# Substitutions in a nanobody against a DUF3010 family protein

The target is a DUF3010 family protein from Saprospirales.

Target sequence: MKVCGIDLKGNDAVLVCLEGNIDDHHLIIEEVRKIKLGDALDQKSVIEFSENIKSFLEENEFDAVGIKARATKGRFAGGSVSFKMEGIIQTSSAAVEVIHAATIKAALKSLDTSAISSQIKAYQSDAYLAAAYLLKPKK

Starting nanobody, numbered sequentially along the chain: QVQLVESGGGLVQSGDSLRLSCTASGRTFLIVLNGWYRQAPGKRRELVADIYYDGETNYADSVKGRFTISRDNTKDTVYLQMNSLKPEDTAVYYCNAVGVVGLSHYWGKGTQVTVSS

Here is the predicted structure of the unmutated complex.
């Protein structure tokens, strides 16, 4: 199973791509760590982000793509740009799921993350957990 | 297509410094990785240094502490600062870029660096 987990931070779509299953998986496409939306008020920047992220997701033929959800209101709400990026990603032909953070945490309680965590940048950790969630069998 | 143009090569003496530049032009998807490779006569092309889009750098052991790779995103330009040059650094230096889509590699035509004793 080939999956992509996405964590939307500031103007960055942070990515981790995995191949395998929940018990035996490895990093793929390690060169692609994040894709930035430059100036969110600039149409050209938005188009460039859209073309980059959607072409990447579509060319790689992921079985699933997962975005870690952020709150829309309150002290810990996601920034407004992150929701613009989310909407753009959801228009790709890839199978995109927006996943509640608590759902990810509950599903991955027993996961040993040490092998993958040592191979990625610290800022990619939540993208990894979103990708790992997609590798769990659905019931 | 992406076009990569190297500059800054030349003939220098042992111990000197040079700064190589590589400027990208043309239509492109995001570049996620830039690199400098070199090839001496009779040898395989080898990685000298690379830099990820997020700023992480890696160096060949033979150049650590002497060479520094950097990138200026406002100019679409990647640099290789080469200090304390040695005759064994003599090679053609090639700029490389890796695109986000398909991980396609783009190459410059190369620039000659010659270090005399």
């Amino acid at each position: 199973m080939k999956v992509c987990g996405i964590d939307l931070k500031g103007n960055d779509a942070v990515l981790v791509c995995l191949e395998g299953n929940i018990d035996d998986h490895h990093l793929i496409i390690e060169e692609v760590r994040k894709i930035k939306l430059g100036d969110a008020l600039d149409q050209k920047s938005v188009i460039e982000f859209s073309e980059n992220i959607k072409s990447f997701l579509e060319e790689n033929e992921f079985d699933a793509v997962g975005i870690k959800a952020r709150a829309t209101k309150g002290r810990f709400a996601g920034g407004s740009v992150s929701f613009k990026m989310e909407g753009i990603i959801q228009t790709s032909s890839a199978a995109v799921e927006v996943i509640h953070a608590a759902t990810i945490k509950a599903a991955l309680k027993s996961l040993d993350t040490s092998a993958i965590s040592s191979q990625i940048k610290a800022y990619q950790s939540d993208a990894y957990l979103a990708a790992a969630y997609l590798l769990k069998p659905k019931k | 297509q992406v076009q990569l143009v190297e500059s800054g090569g030349g003939l220098v003496q042992s111990g000197d410094s040079l700064r190589l530049s590589c400027t990208a032009s043309g239509r492109t998807f995001l570049i996620v990785l830039n690199g400098w490779y070199r090839q001496a006569p009779g040898k395989r092309r080898e990685l000298v240094a690379d830099i990820y889009y997020d700023g992480e750098t890696n160096y060949a052991d033979s150049v650590k502490g002497r060479f520094t790779i950097s990138r200026d995103n406002t100019k679409d330009t990647v640099y290789l600062q080469m200090n304390s040059l040695k005759p064994e650094d003599t090679a053609v230096y090639y700029c490389n870029a890796v695109g986000v889509v398909g991980l396609s590699h783009y190459w410059g035509k190369g620039t000659q660096v010659t270090v005399s004793s």

All structures described here, like all gains and losses in binding, are computational estimates rather than measurements.

## Y to E at position 53, V to M at position 100

With these two substitutions, predicted affinity falls far below that of the starting design, our current lead. Binder Y53 in CDR2 rests against target K34 and K36, while V100 in CDR3 nestles among target V32, I35, N52 and F56. Methionine may fit that largely hydrophobic patch poorly, but the mutant cannot be placed reliably, and either change could be responsible.

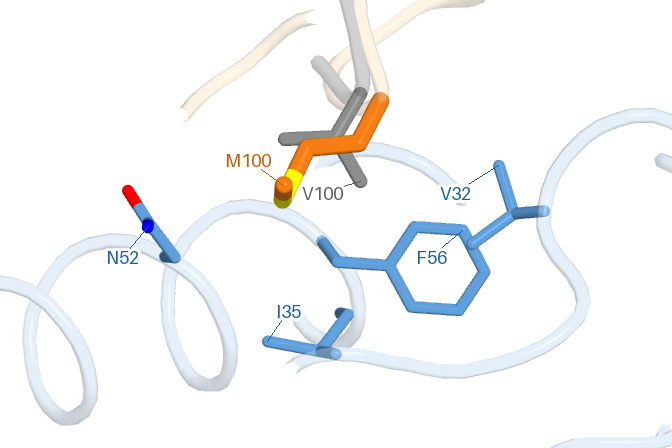
V to M at position 100, with the old side chain gray, the new one orange, and target V32, I35, N52 and F56 blue. Here and below, any dashes link polar atoms that lie close in one sampled model; the text follows the consensus of the predictions, so the two can differ.

## V to I at position 101

Isoleucine here on the binder: predicted binding is sharply down against the current lead. V101 in CDR3 touches S55 and E59 on a target helix. One extra carbon leaves no trustworthy complex, which suggests there is little spare room.

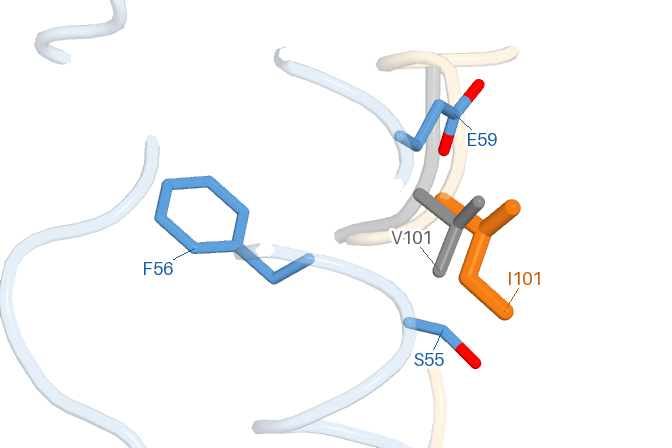
V to I at position 101, beside target S55, F56 and E59.

## F to N at position 29, D to V at position 54

In this mutant, the modelled interaction is much weaker than the current lead's. Binder F29 in CDR1 lies along target E51, N52 and S55. D54 in CDR2 forms a salt bridge with target R33, hydrogen-bonds to Y123 and touches K34. Valine can make neither polar interaction, a plausible cost, although the new arrangement is uncertain and the two effects cannot be separated.

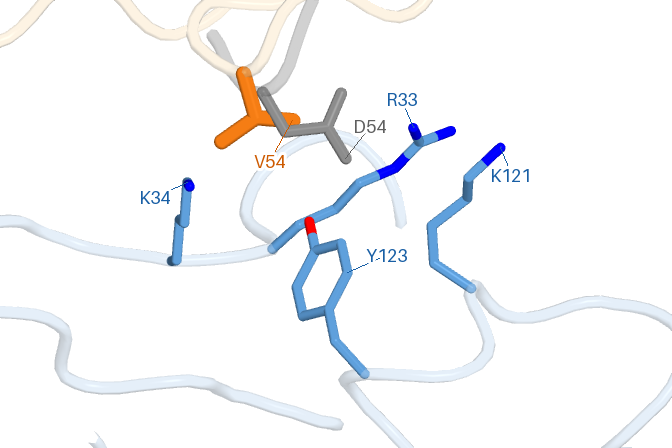
D to V at position 54, overlaid on the earlier pose with target R33, K34, K121 and Y123.

## V to W at position 32

With tryptophan here, affinity is expected to drop far below the current lead's. The binder's V32 in CDR1 sits against the target's E31 and V32. A bulky indole may push the surfaces apart, though no dependable binding mode emerges to confirm it.

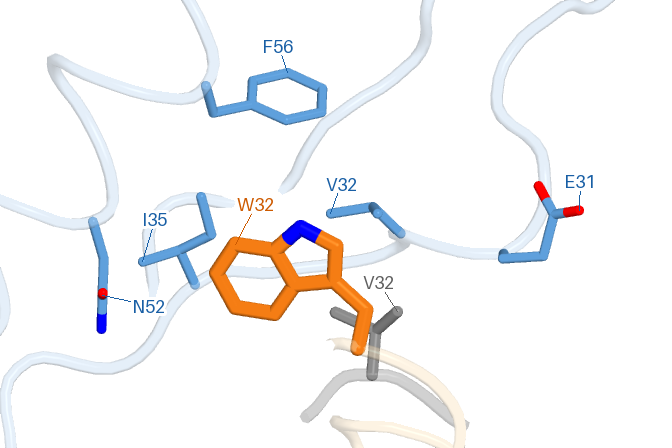
V to W at position 32, with target E31, V32, I35, N52 and F56.

## Y to Q at position 53

Glutamine in this CDR2 position: computed binding is down relative to the current lead. Where tyrosine leans on target K34 and K36, glutamine only grazes them, apparently giving up the ring's packing without replacing it.

The binder's CDR1 contacts also shift. R27 gains a salt bridge to target E51, F29 trades target S55 for E48, and L30 leaves target I35. The backbone hydrogen bond to target N52 passes from L30 to F29.

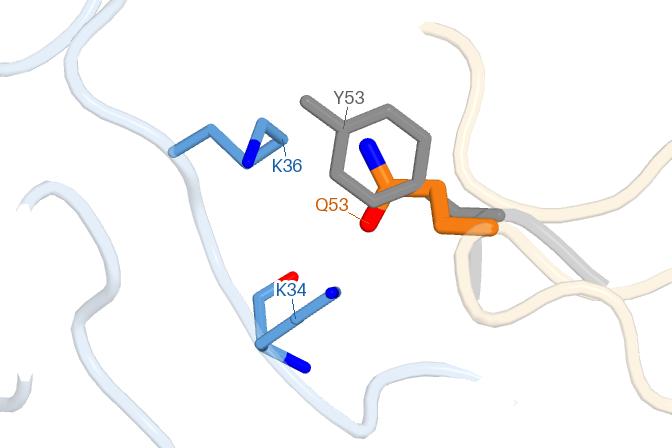
Y to Q at position 53, next to target K34 and K36.

## Y to L at position 52, Y to D at position 53

In this double mutant, the predicted interaction is greatly weakened compared with the current lead, and its geometry is unresolved. Both CDR2 rings disappear: Y52 from against target E31 and R33, and Y53 from against target K34 and K36. Lost aromatic packing could outweigh any attraction between aspartate and the lysines.

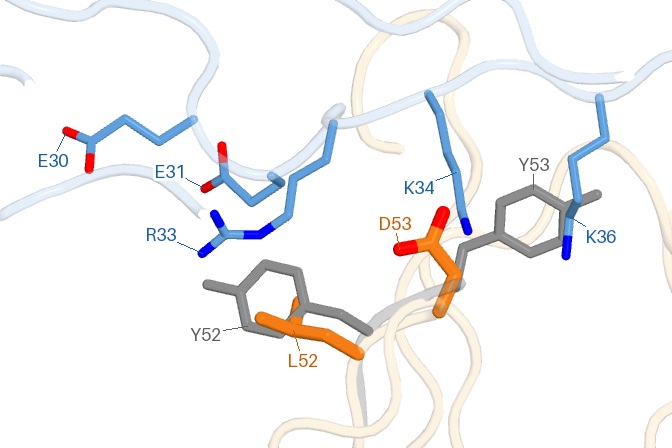
Y to L at position 52 and Y to D at position 53, with target E31, R33, K34 and K36.

## L to P at position 30, V to R at position 101

Given these substitutions, affinity is expected to fall steeply from the current lead's. Binder L30 touches target I35 and hydrogen-bonds through its backbone to target N52. Proline restricts the backbone and removes its amide hydrogen, while arginine may be too large beside target S55 and E59, as isoleucine seems to be. Without a credible model of the complex, both explanations remain tentative.

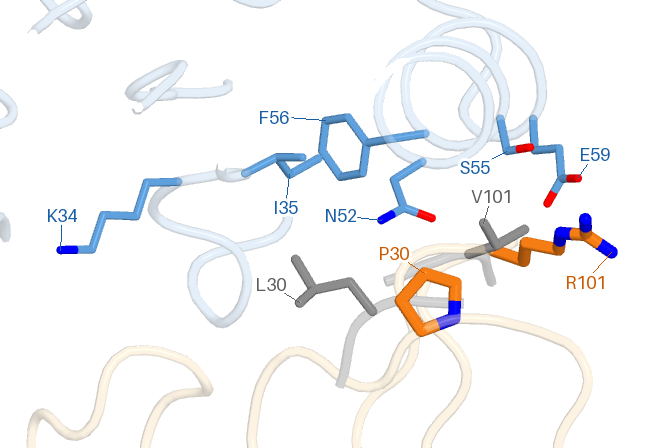
L to P at position 30 and V to R at position 101, with target I35, N52, S55 and E59.

## Y to N at position 53

Asparagine here on the binder: predicted binding is up, and this mutant becomes the current lead. In place of tyrosine's simple packing, N53 hydrogen-bonds to the backbone of target K34. It still lies against target K36 and adds a hydrogen bond to it from its own backbone.

CDR1 undergoes the same contact changes as with glutamine, so those alone are unlikely to explain the gain. Asparagine is one carbon shorter and probably holds its amide at a better distance from the target strand.

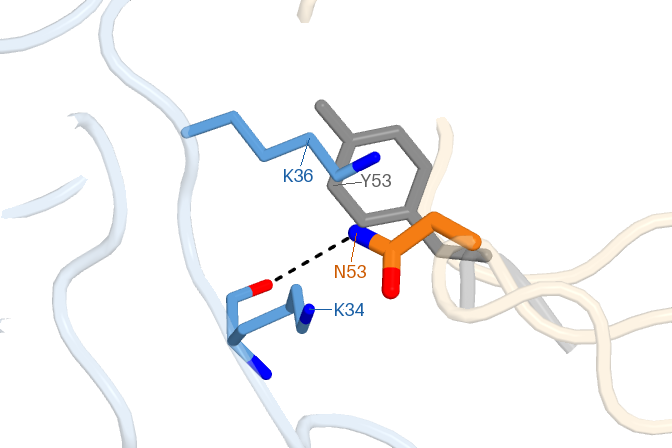
Y to N at position 53, beside target K34 and K36.

## Y to Q at position 52

In this mutant, the computed interaction is far weaker than the new lead's, with no well-defined docking. Y52's contact with target E31 and R33 is now tested alone. A flat ring offers these long side chains a broad surface that flexible glutamine presumably cannot match.

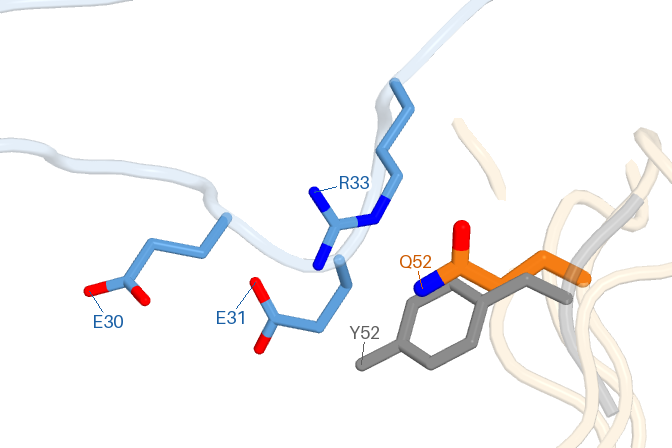
Y to Q at position 52, with target E30, E31 and R33.

## V to Y at position 32

With tyrosine here, expected affinity plunges relative to the current lead. Binder V32 now only brushes target E31, V32 and K34, yet enlarging it again leaves no reliable complex. Together with the tryptophan result, this suggests that light contact need not mean room for a ring.

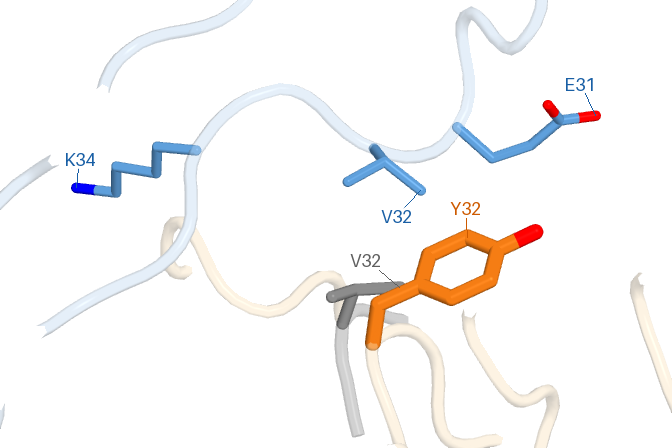
V to Y at position 32, near target E31, V32 and K34.

## Y to I at position 52, E to H at position 56

This pair in CDR2: modelled binding is far below the current lead's. Isoleucine removes the ring next to target E31 and R33. Histidine, usually neutral, replaces a glutamate that forms salt bridges with target R33 and K121. Either loss could matter, and the mutant's own contacts cannot be assigned.

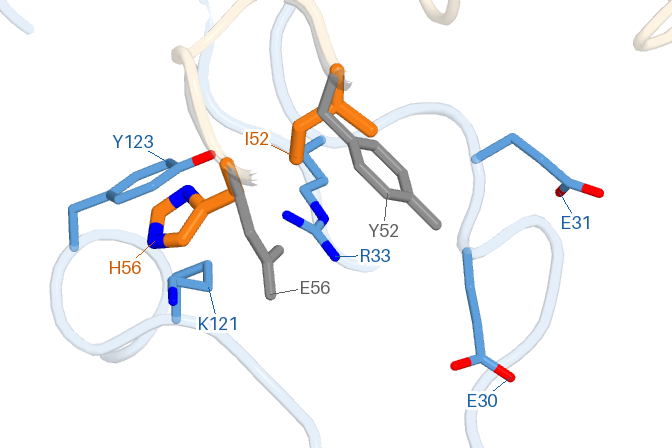
Y to I at position 52 and E to H at position 56, overlaid on the earlier pose with target E31, R33 and K121.

## N to D at position 53

In the aspartate mutant, the predicted interaction is much weaker than the current lead's. D53 gains a salt bridge with target K36 but loses both hydrogen bonds made by N53, and binder D54 loses contact with target K34. Aspartate has nearly asparagine's shape but no side-chain hydrogen-bond donor, so bonding to the target backbone appears more valuable than charge pairing.

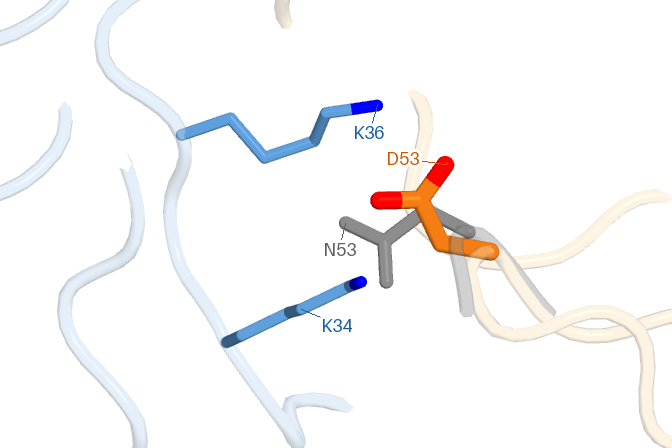
N to D at position 53, with target K34 and K36.

## F to S at position 29, L to S at position 30

With two serines in CDR1, affinity is predicted to rise, and both join N53 in the current lead. F29 rests on target E48 and N52, whereas S29 hydrogen-bonds to both and retains the backbone bond to N52. Position 30 only skims target N52 before and after.

Binder R27 adds packing against target E51 and a hydrogen bond to N52, and binder V32 settles against target V32. Small polar residues may let the loop fit this polar helix face better, though neither serine is tested alone.

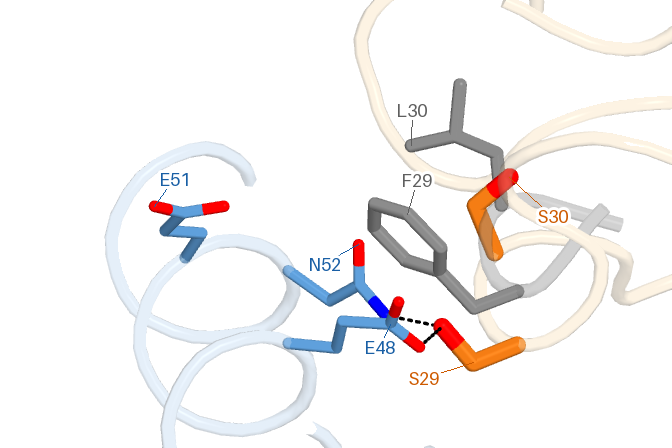
F to S at position 29 and L to S at position 30, with target E48, E51 and N52.

## D to Y at position 54, E to Y at position 56

Two more tyrosines in CDR2: computed binding is heavily down against the current lead. Both salt bridges to target R33 vanish, along with D54's hydrogen bond to target Y123. Y54 instead leans on target R33, and Y56 on target K121. Binder Y52 also loses target R33, and N53 loses target K36. Ring packing seems a poor replacement for the charged network.

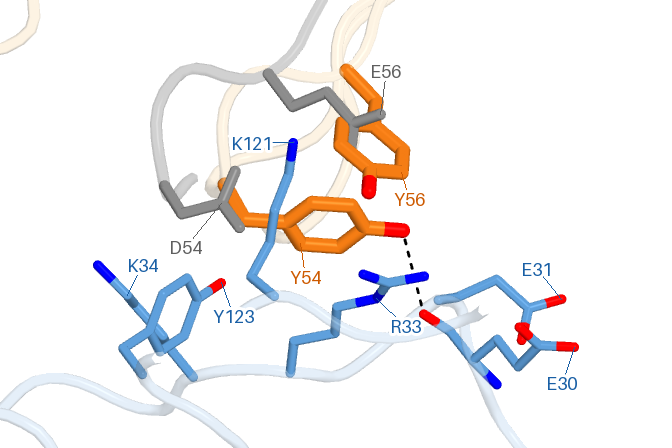
D to Y at position 54 and E to Y at position 56, with target R33, K121 and Y123.

## R to L at position 27, N to S at position 53

In this mutant, the modelled interaction is far weaker than the current lead's. R27 engages target E48, E51 and N52, while leucine finds no lasting partner. S53 hardly reaches target K34 and lacks asparagine's hydrogen bonds. Binder S30 gains a hydrogen bond to target N52, but S29 loses its backbone bond there and its hold on target E48. Both loops lose contacts, so neither substitution can be singled out.

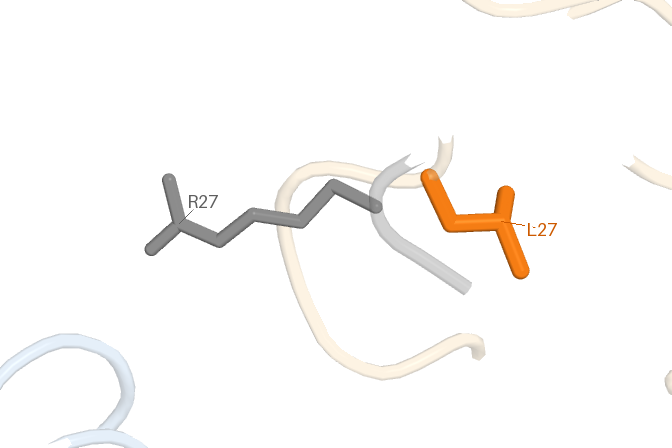
R to L at position 27, with the old binder overlaid on the new pose and no target residue near enough to draw.

## What this target wants from a binder

The best design carries F to S at position 29, L to S at position 30 and Y to N at position 53, and is predicted to bind far better than the starting nanobody.

Final sequence: QVQLVESGGGLVQSGDSLRLSCTASGRTSSIVLNGWYRQAPGKRRELVADIYNDGETNYADSVKGRFTISRDNTKDTVYLQMNSLKPEDTAVYYCNAVGVVGLSHYWGKGTQVTVSS

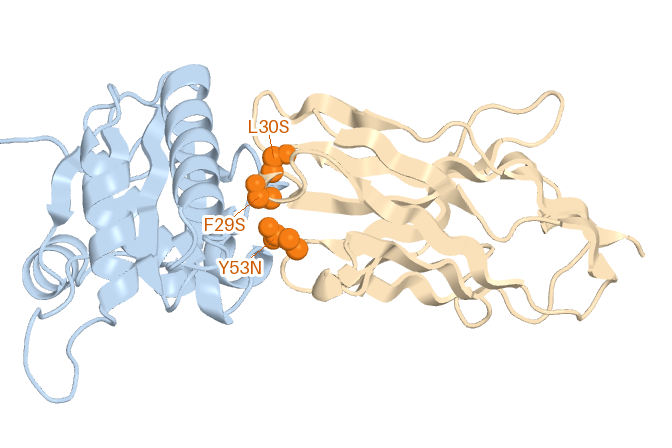
The final complex, with the target pale blue, the binder pale orange and the substituted side chains as orange spheres.

In CDR1, the predictions favor polar partners for the target helix bearing E48, E51 and N52: arginine at 27, with serines at 29 and 30. In CDR2, they favor tyrosine at 52, asparagine at 53 to bond with the backbone of target K34, and acidic residues at 54 and 56 around target R33. Compact valines remain at binder positions 32, 100 and 101, with V100 covering the patch around target I35 and F56.

The predictions argue against large rings at 32, extra bulk at 101, removing the ring at 52, or replacing the acidic pair with tyrosines. They also discourage an acid at 53, despite the target lysines beside it.